Student: The target is the bacillithiol system redox-active protein YtxJ from Bacillales: MVMSKIETEEQFNELLKEDTFLLFKHSVTCPVSAEAFEQYERYILENEQLKTAYLAVQEARPLSNYVAETFDVKHQSPQAILFKSGKPAWNESHWRITYDSLSKAITE

The starting antibody Fv is: VH: QVQLQQSGSEMARPGASVKLPCKASGDDKYLGNMHWVKQRHGHGPEWIGNINTVAEETNYAEKFKNKVTLTVDRSSRTVYMHLSRLTSEDSAVYYCTRRETSLGQYYWGQGTSLTVSS VL: DILMTQTPLSLPVSLGDQASISCRSSQNLLVDDIYNALEWYLQRPGQSPKLLIYKGSNRYSGVPDRFSGSGSGTDFTLKISRVEAEDLGIYYCFQSFEPPFTFGGGTKLEIK

A model of the two together, with the target as the first chain:
């Protein structure tokens, strides 16, 4: 597995200890989320050192809410949130989540 | 351009199981979201389910949940459809298809004809 | 489950005719007010389905411009401006809005 599916605050907080960590909030039945997830998957397969996880919003709503409230990042679905040194550094949502936008955010 | 390679014909006895391969050409690590479609002779196609080849998550139509299991072997670039407890109702052509909606790319295999008979 | 209803079931034509095939979904297929999660396929005898139109109206690569898709929401149409022999076969609409994904019942385009 090149990525982890997470459901709990404990799993999230462990990953947050990494210098760089990318979280994807996925709505598993939504076509827009499916398209964004395709972009995310292509990116992480070509960047295997990246620490990353996704949550399925419908299955892990408490975790999704925890992230939004704790870090003051308005909830969106689909949404990608980049954490650097335990703090949100970048986020995007919907069709703006692309291979190129992820690459730009991570390499800058 | 990706080509999806399926076996041409498979034969099996009632009660047996079969494992149908769908192999993607090329060397791209990303295999995409692989779907399977059943088509009995003289009937329209039916969506069976899909597997996300990176997350390895599956979705199945309700009528196939207890019949079908989808798996992926990324090292061999092959998705497998496992059919169990075969009956004559499972005799059909089975297509695999890769859908890349964000890229507008849609690929179909040529199908495997499965015959289940005594 | 989203029901896809095609009409007509059979469409006899002469070569050169215009043909029109209707597909109606039981639910709105418009994704985020941007595109319709609807595809059109042609299946010739003994072949796999061939994609013609995706996202409701976009012609797939290599598909002749005599094929056009239109409509939105729940009501969709495939038009062939001038039918050629290679266009004969069974046409299916398909929704990719939500699982389980579903096909229409098919429309057979055949010679009078």
């Amino acid at each position: 597995m090149v990525m982890s599916k997470i459901e709990t605050e404990e799993q999230f907080n462990e990953l947050l200890k990494e210098d760089t960590f990318l979280l994807f909030k996925h709505s598993v039945t939504c076509p827009v989320s499916a398209e964004a997830f395709e972009q995310y998957e292509r990116y992480i397969l070509e960047n295997e050192q990246l620490k990353t996880a996704y949550l399925a919003v419908q299955e892990a709503r408490p975790l999704s809410n925890y992230v939004a409230e704790t870090f003051d990042v308005k909830h969106q679905s689909p949404q990608a949130i980049l954490f650097k040194s335990g703090k949100p550094a970048w986020n995007e949502s919907h069709w703006r989540i692309t291979y190129d936008s992820l690459s730009k955010a991570i390499t800058e | 351009q990706v080509q999806l390679q399926q076996s041409g014909s498979e034969m099996a006895r009632p009660g047996a199981s079969v494992k149908l391969p769908c192999k993607a050409s090329g060397d791209d690590k990303y295999l995409g979201n692989m779907h399977w479609v059943k088509q009995r002779h003289g009937h329209g196609p039916e969506w069976i389910g899909n597997i996300n080849t990176v997350a390895e998550e599956t979705n199945y139509a309700e009528k196939f949940k207890n019949k079908v299991t989808l798996t992926v072997d990324r090292s061999s670039r092959t998705v497998y459809m496992h059919l169990s407890r075969l009956t004559s109702e499972d005799s059909a052509v089975y297509y695999c298809t890769r859908r890349e909606t964000s890229l507008g790319q849609y690929y179909w295999g040529q199908g495997t004809s499965l015959t289940v008979s005594s | 489950d989203i029901l896809m209803t095609q009409t007509p079931l059979s469409l006899p034509v002469s070569l050169g005719d215009q043909a029109s095939i209707s597909c109606r979904s039981s639910q709105n297929l418009l994704v985020d007010d941007i595109y319709n999660a609807l595809e059109w396929y042609l299946q010739r005898p003994g072949q796999s389905p061939k994609l013609l139109i995706y996202k409701g109206s976009n012609r797939y690569s290599g598909v002749p411009d005599r094929f056009s898709g239109s409509g939105s929401g729940t009501d969709f149409t495939l038009k062939i401006s001038r039918v050629e022999a290679e266009d004969l076969g069974i046409y299916y609409c398909f929704q990719s809005f939500e699982p389980p994904f579903t096909f229409g019942g098919g429309t057979k385009l055949e010679i009078k």

How does it sit?

Tutor: Every structure and outcome here is computed, not measured. Numbering is sequential along each chain; binder residues carry HC (heavy chain) or LC (light chain), and unprefixed residues are the target's.

The Fv lies along an acidic helix. HC Tyr30 rests against Glu41, Arg42 and Leu45, HC Val54 against Met3, Glu41 and Leu45, and HC Asn52 hydrogen-bonds to Glu41. HC Ala55 and HC Glu57 reach Tyr54 on a strand. Salt bridges join HC Glu57 to Lys5 and HC Lys29 to Glu48. HC Glu100 lies near the like-charged Glu38, and LC Val31 covers Pro31. This is our reference until a candidate outperforms it.

Student: What does HC p.Ser102Asp do?

Tutor: Predicted binding is reduced. This CDR-H3 serine sits against Glu35, whereas aspartate only grazes Pro31 and Ala34. Another negative charge probably suits the acidic helix poorly.

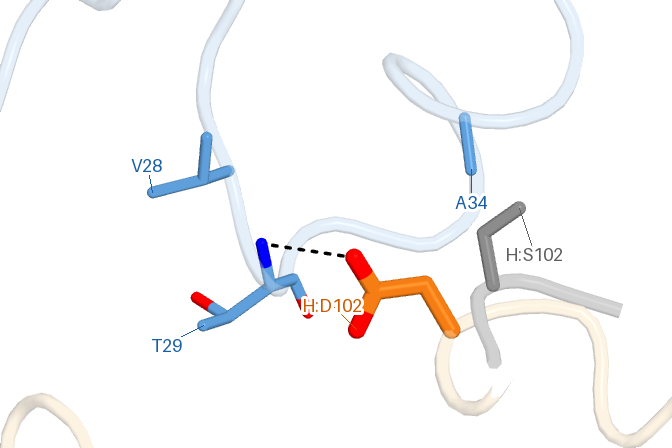
HC p.Ser102Asp with Thr29 and Ala34, showing the old side chain in gray, the new in orange and target residues in blue. Throughout, dashed lines are the polar contacts of just the one model drawn; the text follows the consensus of the predictions, so the two can differ.

Student: And HC p.Tyr30Pro, in CDR-H1?

Tutor: Predicted affinity falls sharply, and no reliable pose emerges. Proline removes the aromatic ring spanning Glu41, Arg42 and Leu45, and may also distort the loop.

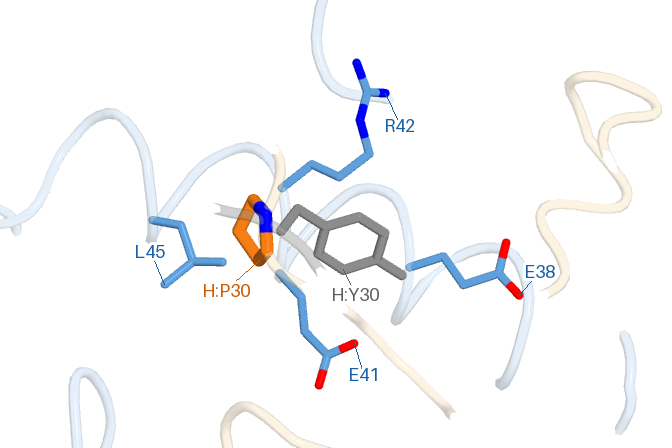
HC p.Tyr30Pro, overlaid on the reference pose, with Glu41, Arg42 and Leu45.

Student: What about HC p.Ala55Pro, in CDR-H2?

Tutor: It is computed to be very unfavorable. Alanine nestles against Tyr54, but the proline variant cannot be placed with confidence. Perhaps the loop cannot accommodate its constrained backbone.

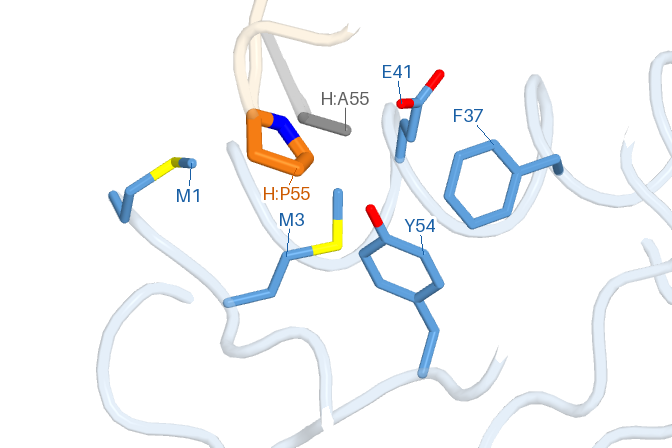
HC p.Ala55Pro, overlaid on the reference pose, with Phe37, Glu41 and Tyr54.

Student: Suppose we combine HC p.Asn52Leu and HC p.Ala55Leu?

Tutor: Predicted binding is essentially unchanged, though the pose differs. HC Leu52 trades the Glu41 hydrogen bond for contact with Ala34 and Phe37, while HC Leu55 reaches Met1, Phe37 and Tyr54. Nonpolar packing may offset the lost bond.

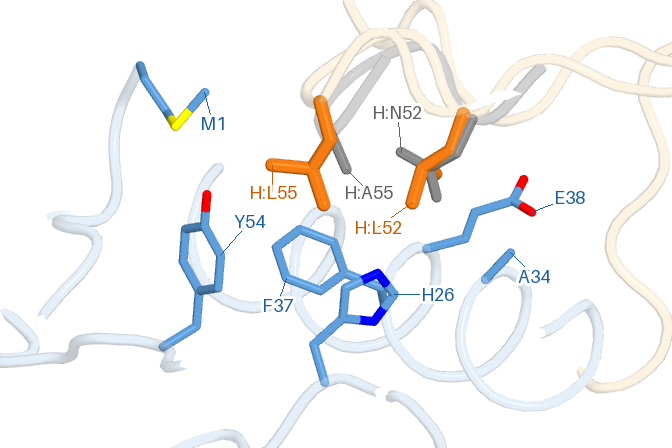
HC p.Asn52Leu and HC p.Ala55Leu with Met1, Ala34, Phe37 and Tyr54.

Student: And HC p.Ala55Lys with HC p.Glu57Val?

Tutor: The pair underperforms badly in silico, with no dependable pose. It puts a long, charged side chain where alanine meets Tyr54 and removes the carboxylate that engages Lys5 and Tyr54. Either could be responsible.

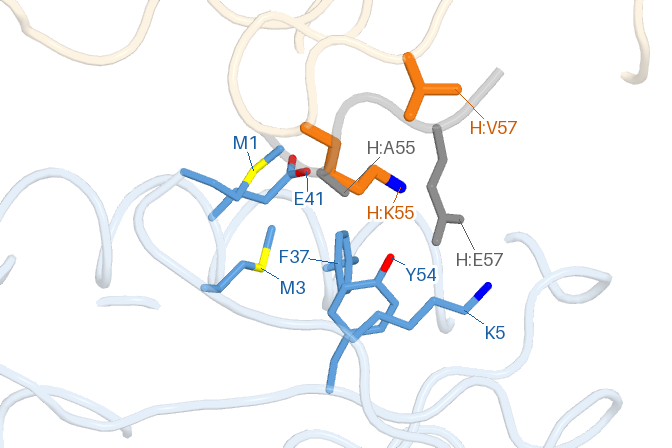
HC p.Ala55Lys and HC p.Glu57Val with Lys5, Phe37 and Tyr54.

Student: How do HC p.Tyr30Leu, LC p.Tyr35Glu and LC p.Ser96Gly fare?

Tutor: They are expected to hurt greatly, and the pose becomes uncertain. In the reference, LC Tyr35 only brushes Pro31 and LC Ser96 makes no lasting contact. That casts suspicion on losing the HC Tyr30 ring, although the added acid could also matter.

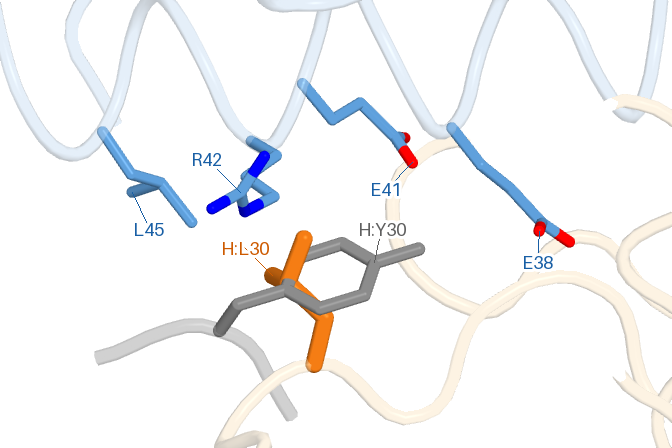
HC p.Tyr30Leu with Glu41, Arg42 and Leu45.

Student: What of HC p.Tyr30Arg with LC p.Tyr35Ile?

Tutor: Predicted affinity falls steeply, leaving no trustworthy pose. Arginine might seem suited to nearby Glu41, but it may miss the ring's packing and repel Arg42. The LC edit's share is unknown.

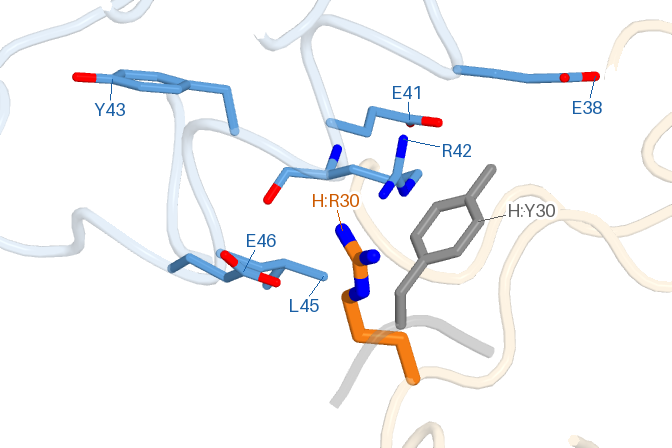
HC p.Tyr30Arg, overlaid on the reference pose, with Glu41, Arg42 and Leu45.

Student: And HC p.Leu103Ser, LC p.Tyr35Arg and LC p.Phe97Trp together?

Tutor: Predicted binding is greatly improved, and this candidate becomes the reference. LC Arg35 replaces a glancing contact at Pro31 with a salt bridge to Glu35. LC Trp97 lies against Pro31, where phenylalanine only skims Thr29. Neither residue at HC 103 steadily touches the target. Elsewhere, HC Ala55 gains contact with Phe37. Charge pairing and a broad ring against proline are plausible causes, but no edit is isolated.

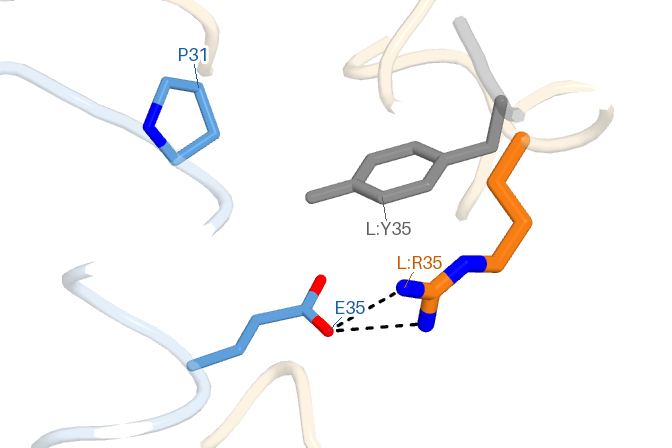
LC p.Tyr35Arg with Pro31 and Glu35.

Student: What happens with HC p.Glu56Arg and HC p.Thr101Ile?

Tutor: Predicted affinity rises, so both join the reference. HC Ile101 keeps threonine's Glu35 contact and backbone hydrogen bond to Glu38, and adds packing against Glu38. HC 56 goes from grazing Met1 to no stable contact, though arginine could complement the target's negative charge from a distance. HC Val54 also gains a backbone hydrogen bond to Glu41. Either edit may contribute.

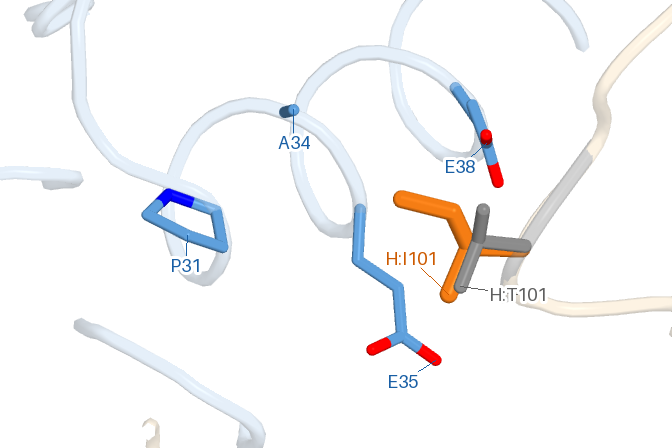
HC p.Thr101Ile with Glu35 and Glu38.

Student: And LC p.Arg35Trp?

Tutor: It is computed to be about neutral, so arginine stays. Tryptophan gives up the Glu35 salt bridge and contact with Trp95, but hydrogen-bonds to Glu35 and leans on Pro31. The two arrangements seem comparable.

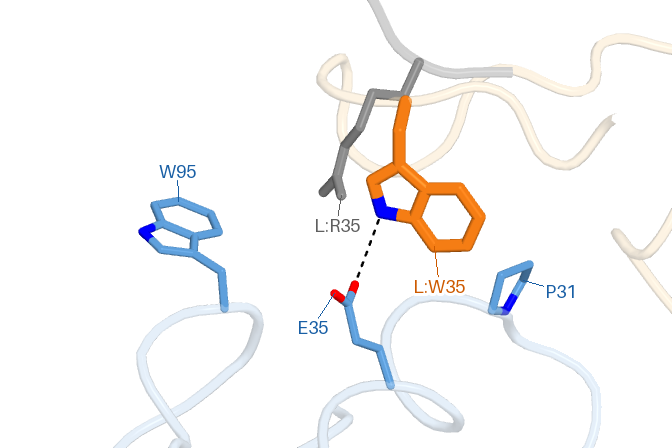
LC p.Arg35Trp with Pro31, Glu35 and Trp95.

Student: How about HC p.Tyr30Phe, HC p.Val54Tyr and HC p.Glu57Gln?

Tutor: Predicted binding is severely reduced, with no credible pose. Phenylalanine lacks the hydroxyl that probably makes HC Tyr30's hydrogen bond to Glu41 in this reference. Tyrosine may crowd valine's place against Glu41, Ile44 and Leu45, and glutamine cannot form the Lys5 salt bridge. These effects cannot be separated.

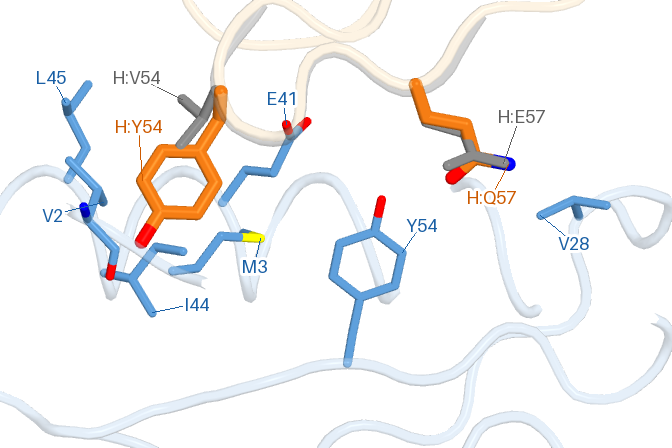
HC p.Val54Tyr and HC p.Glu57Gln, overlaid on the reference pose, with Glu41, Ile44, Leu45 and Tyr54.

Student: What does HC p.Asn52Phe do?

Tutor: It outperforms the reference in silico and replaces it. The hydrogen bond to Glu41 goes, but the ring keeps contact with Phe37 and Glu41 and extends to Ala34. Covering this largely nonpolar patch appears to be worth more than that bond.

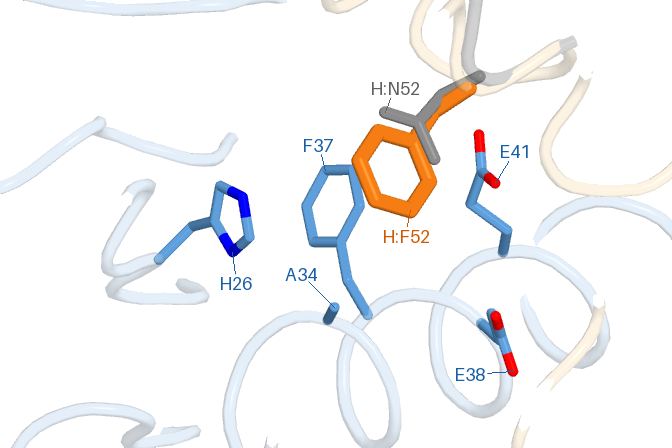
HC p.Asn52Phe with Ala34, Phe37 and Glu41.

Student: And HC p.Tyr30Ile with LC p.Arg35Lys?

Tutor: The combination is computed to be strongly unfavorable. Lysine preserves the Glu35 salt bridge, but isoleucine retains only Leu45, losing Glu41 and Arg42. A salt bridge from HC Asp28 to Arg42 also disappears, so the HC edit is the likelier cause.

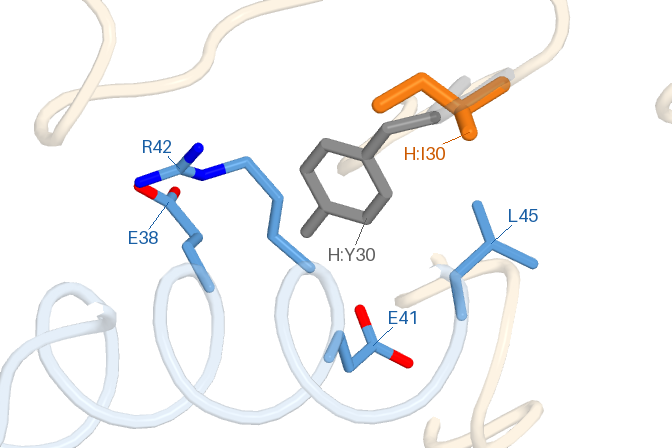
HC p.Tyr30Ile with Glu41, Arg42 and Leu45.

Student: What about HC p.Glu57Phe with LC p.Trp97Phe?

Tutor: Predicted affinity holds roughly level, and the reference stays. HC Phe57 exchanges the Lys5 salt bridge and Tyr54 hydrogen bond for packing across Lys5, His26, Val28, Tyr54 and Ala56. It also removes a negative charge near Glu59, which may help compensate. LC Phe97 still meets Pro31.

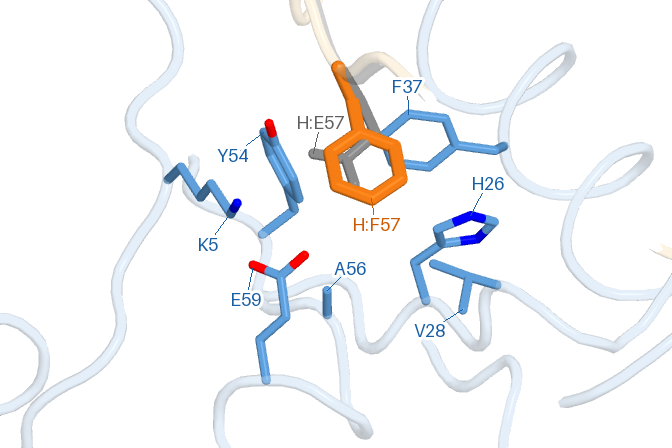
HC p.Glu57Phe with Lys5, His26, Val28, Tyr54 and Ala56.

Student: And HC p.Phe52Leu with HC p.Ser102Asn?

Tutor: They are expected to hurt. Leucine no longer reaches Ala34. Asparagine hydrogen-bonds to Gln39 but loses serine's bonds to Glu38, and HC Ile101 loses its backbone bond there too. Either loss could explain the decline.

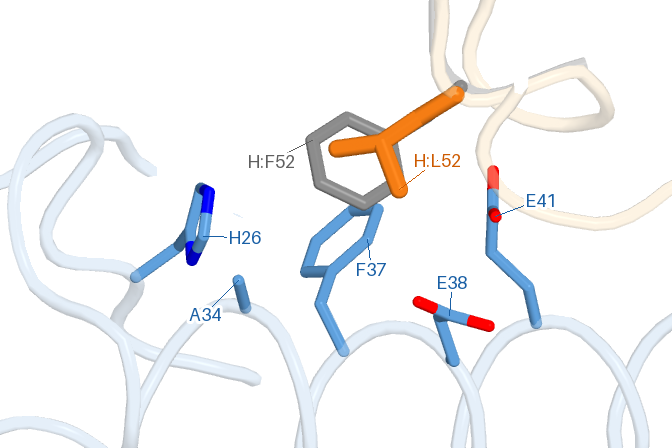
HC p.Phe52Leu with Ala34, Phe37 and Glu41.

Student: How does HC p.Tyr30Asp fare?

Tutor: Predicted affinity falls a long way. Aspartate touches only Leu45, and the bridge between HC Asp28 and Arg42 is lost. Since neutral and positive replacements also appear in poor candidates, losing tyrosine's particular fit is a likelier explanation than charge alone.

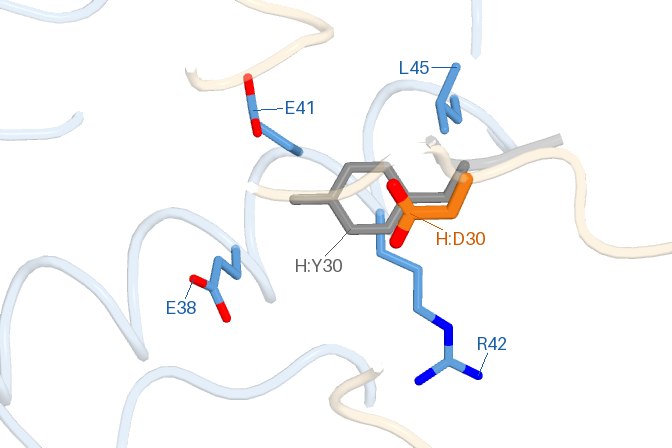
HC p.Tyr30Asp with Glu41, Arg42 and Leu45.

Student: Which design comes out best overall?

Tutor: The one carrying HC p.Asn52Phe, HC p.Glu56Arg, HC p.Thr101Ile, HC p.Leu103Ser, LC p.Tyr35Arg and LC p.Phe97Trp. Its interface is confidently modelled, and predicted binding is greatly improved over the start: VH: QVQLQQSGSEMARPGASVKLPCKASGDDKYLGNMHWVKQRHGHGPEWIGNIFTVARETNYAEKFKNKVTLTVDRSSRTVYMHLSRLTSEDSAVYYCTRREISSGQYYWGQGTSLTVSS VL: DILMTQTPLSLPVSLGDQASISCRSSQNLLVDDIRNALEWYLQRPGQSPKLLIYKGSNRYSGVPDRFSGSGSGTDFTLKISRVEAEDLGIYYCFQSWEPPFTFGGGTKLEIK

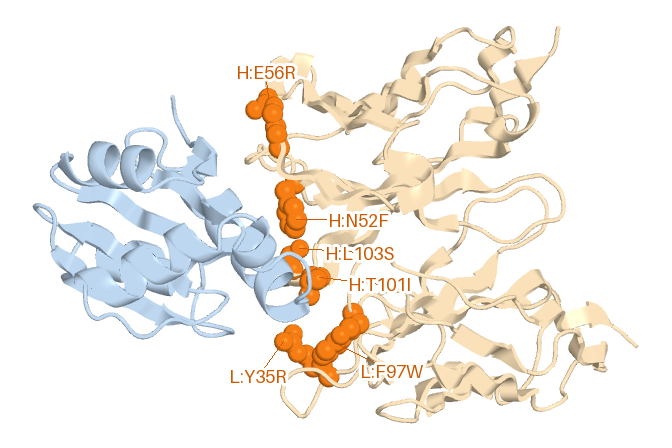
The whole complex, with the target pale blue, the binder pale orange and side chains that differ from the start as orange spheres.

Student: So what does this target want from a binder?

Tutor: The predictions favor aromatic rings along the helix: tyrosine at HC 30 across Glu41, Arg42 and Leu45, and phenylalanine at HC 52 over Ala34 and Phe37. At LC 35 they accept arginine or tryptophan as a partner for Glu35. With less certainty, because the edits come in groups, they favor isoleucine at HC 101, an aromatic LC 97 against Pro31, and keeping the compact HC Val54. Serine suits HC 102 beside Glu38, while HC 57 appears to allow either glutamate or phenylalanine near Lys5 and Tyr54. They argue against replacing HC Tyr30, putting proline at HC 55, or adding an acid at HC 102.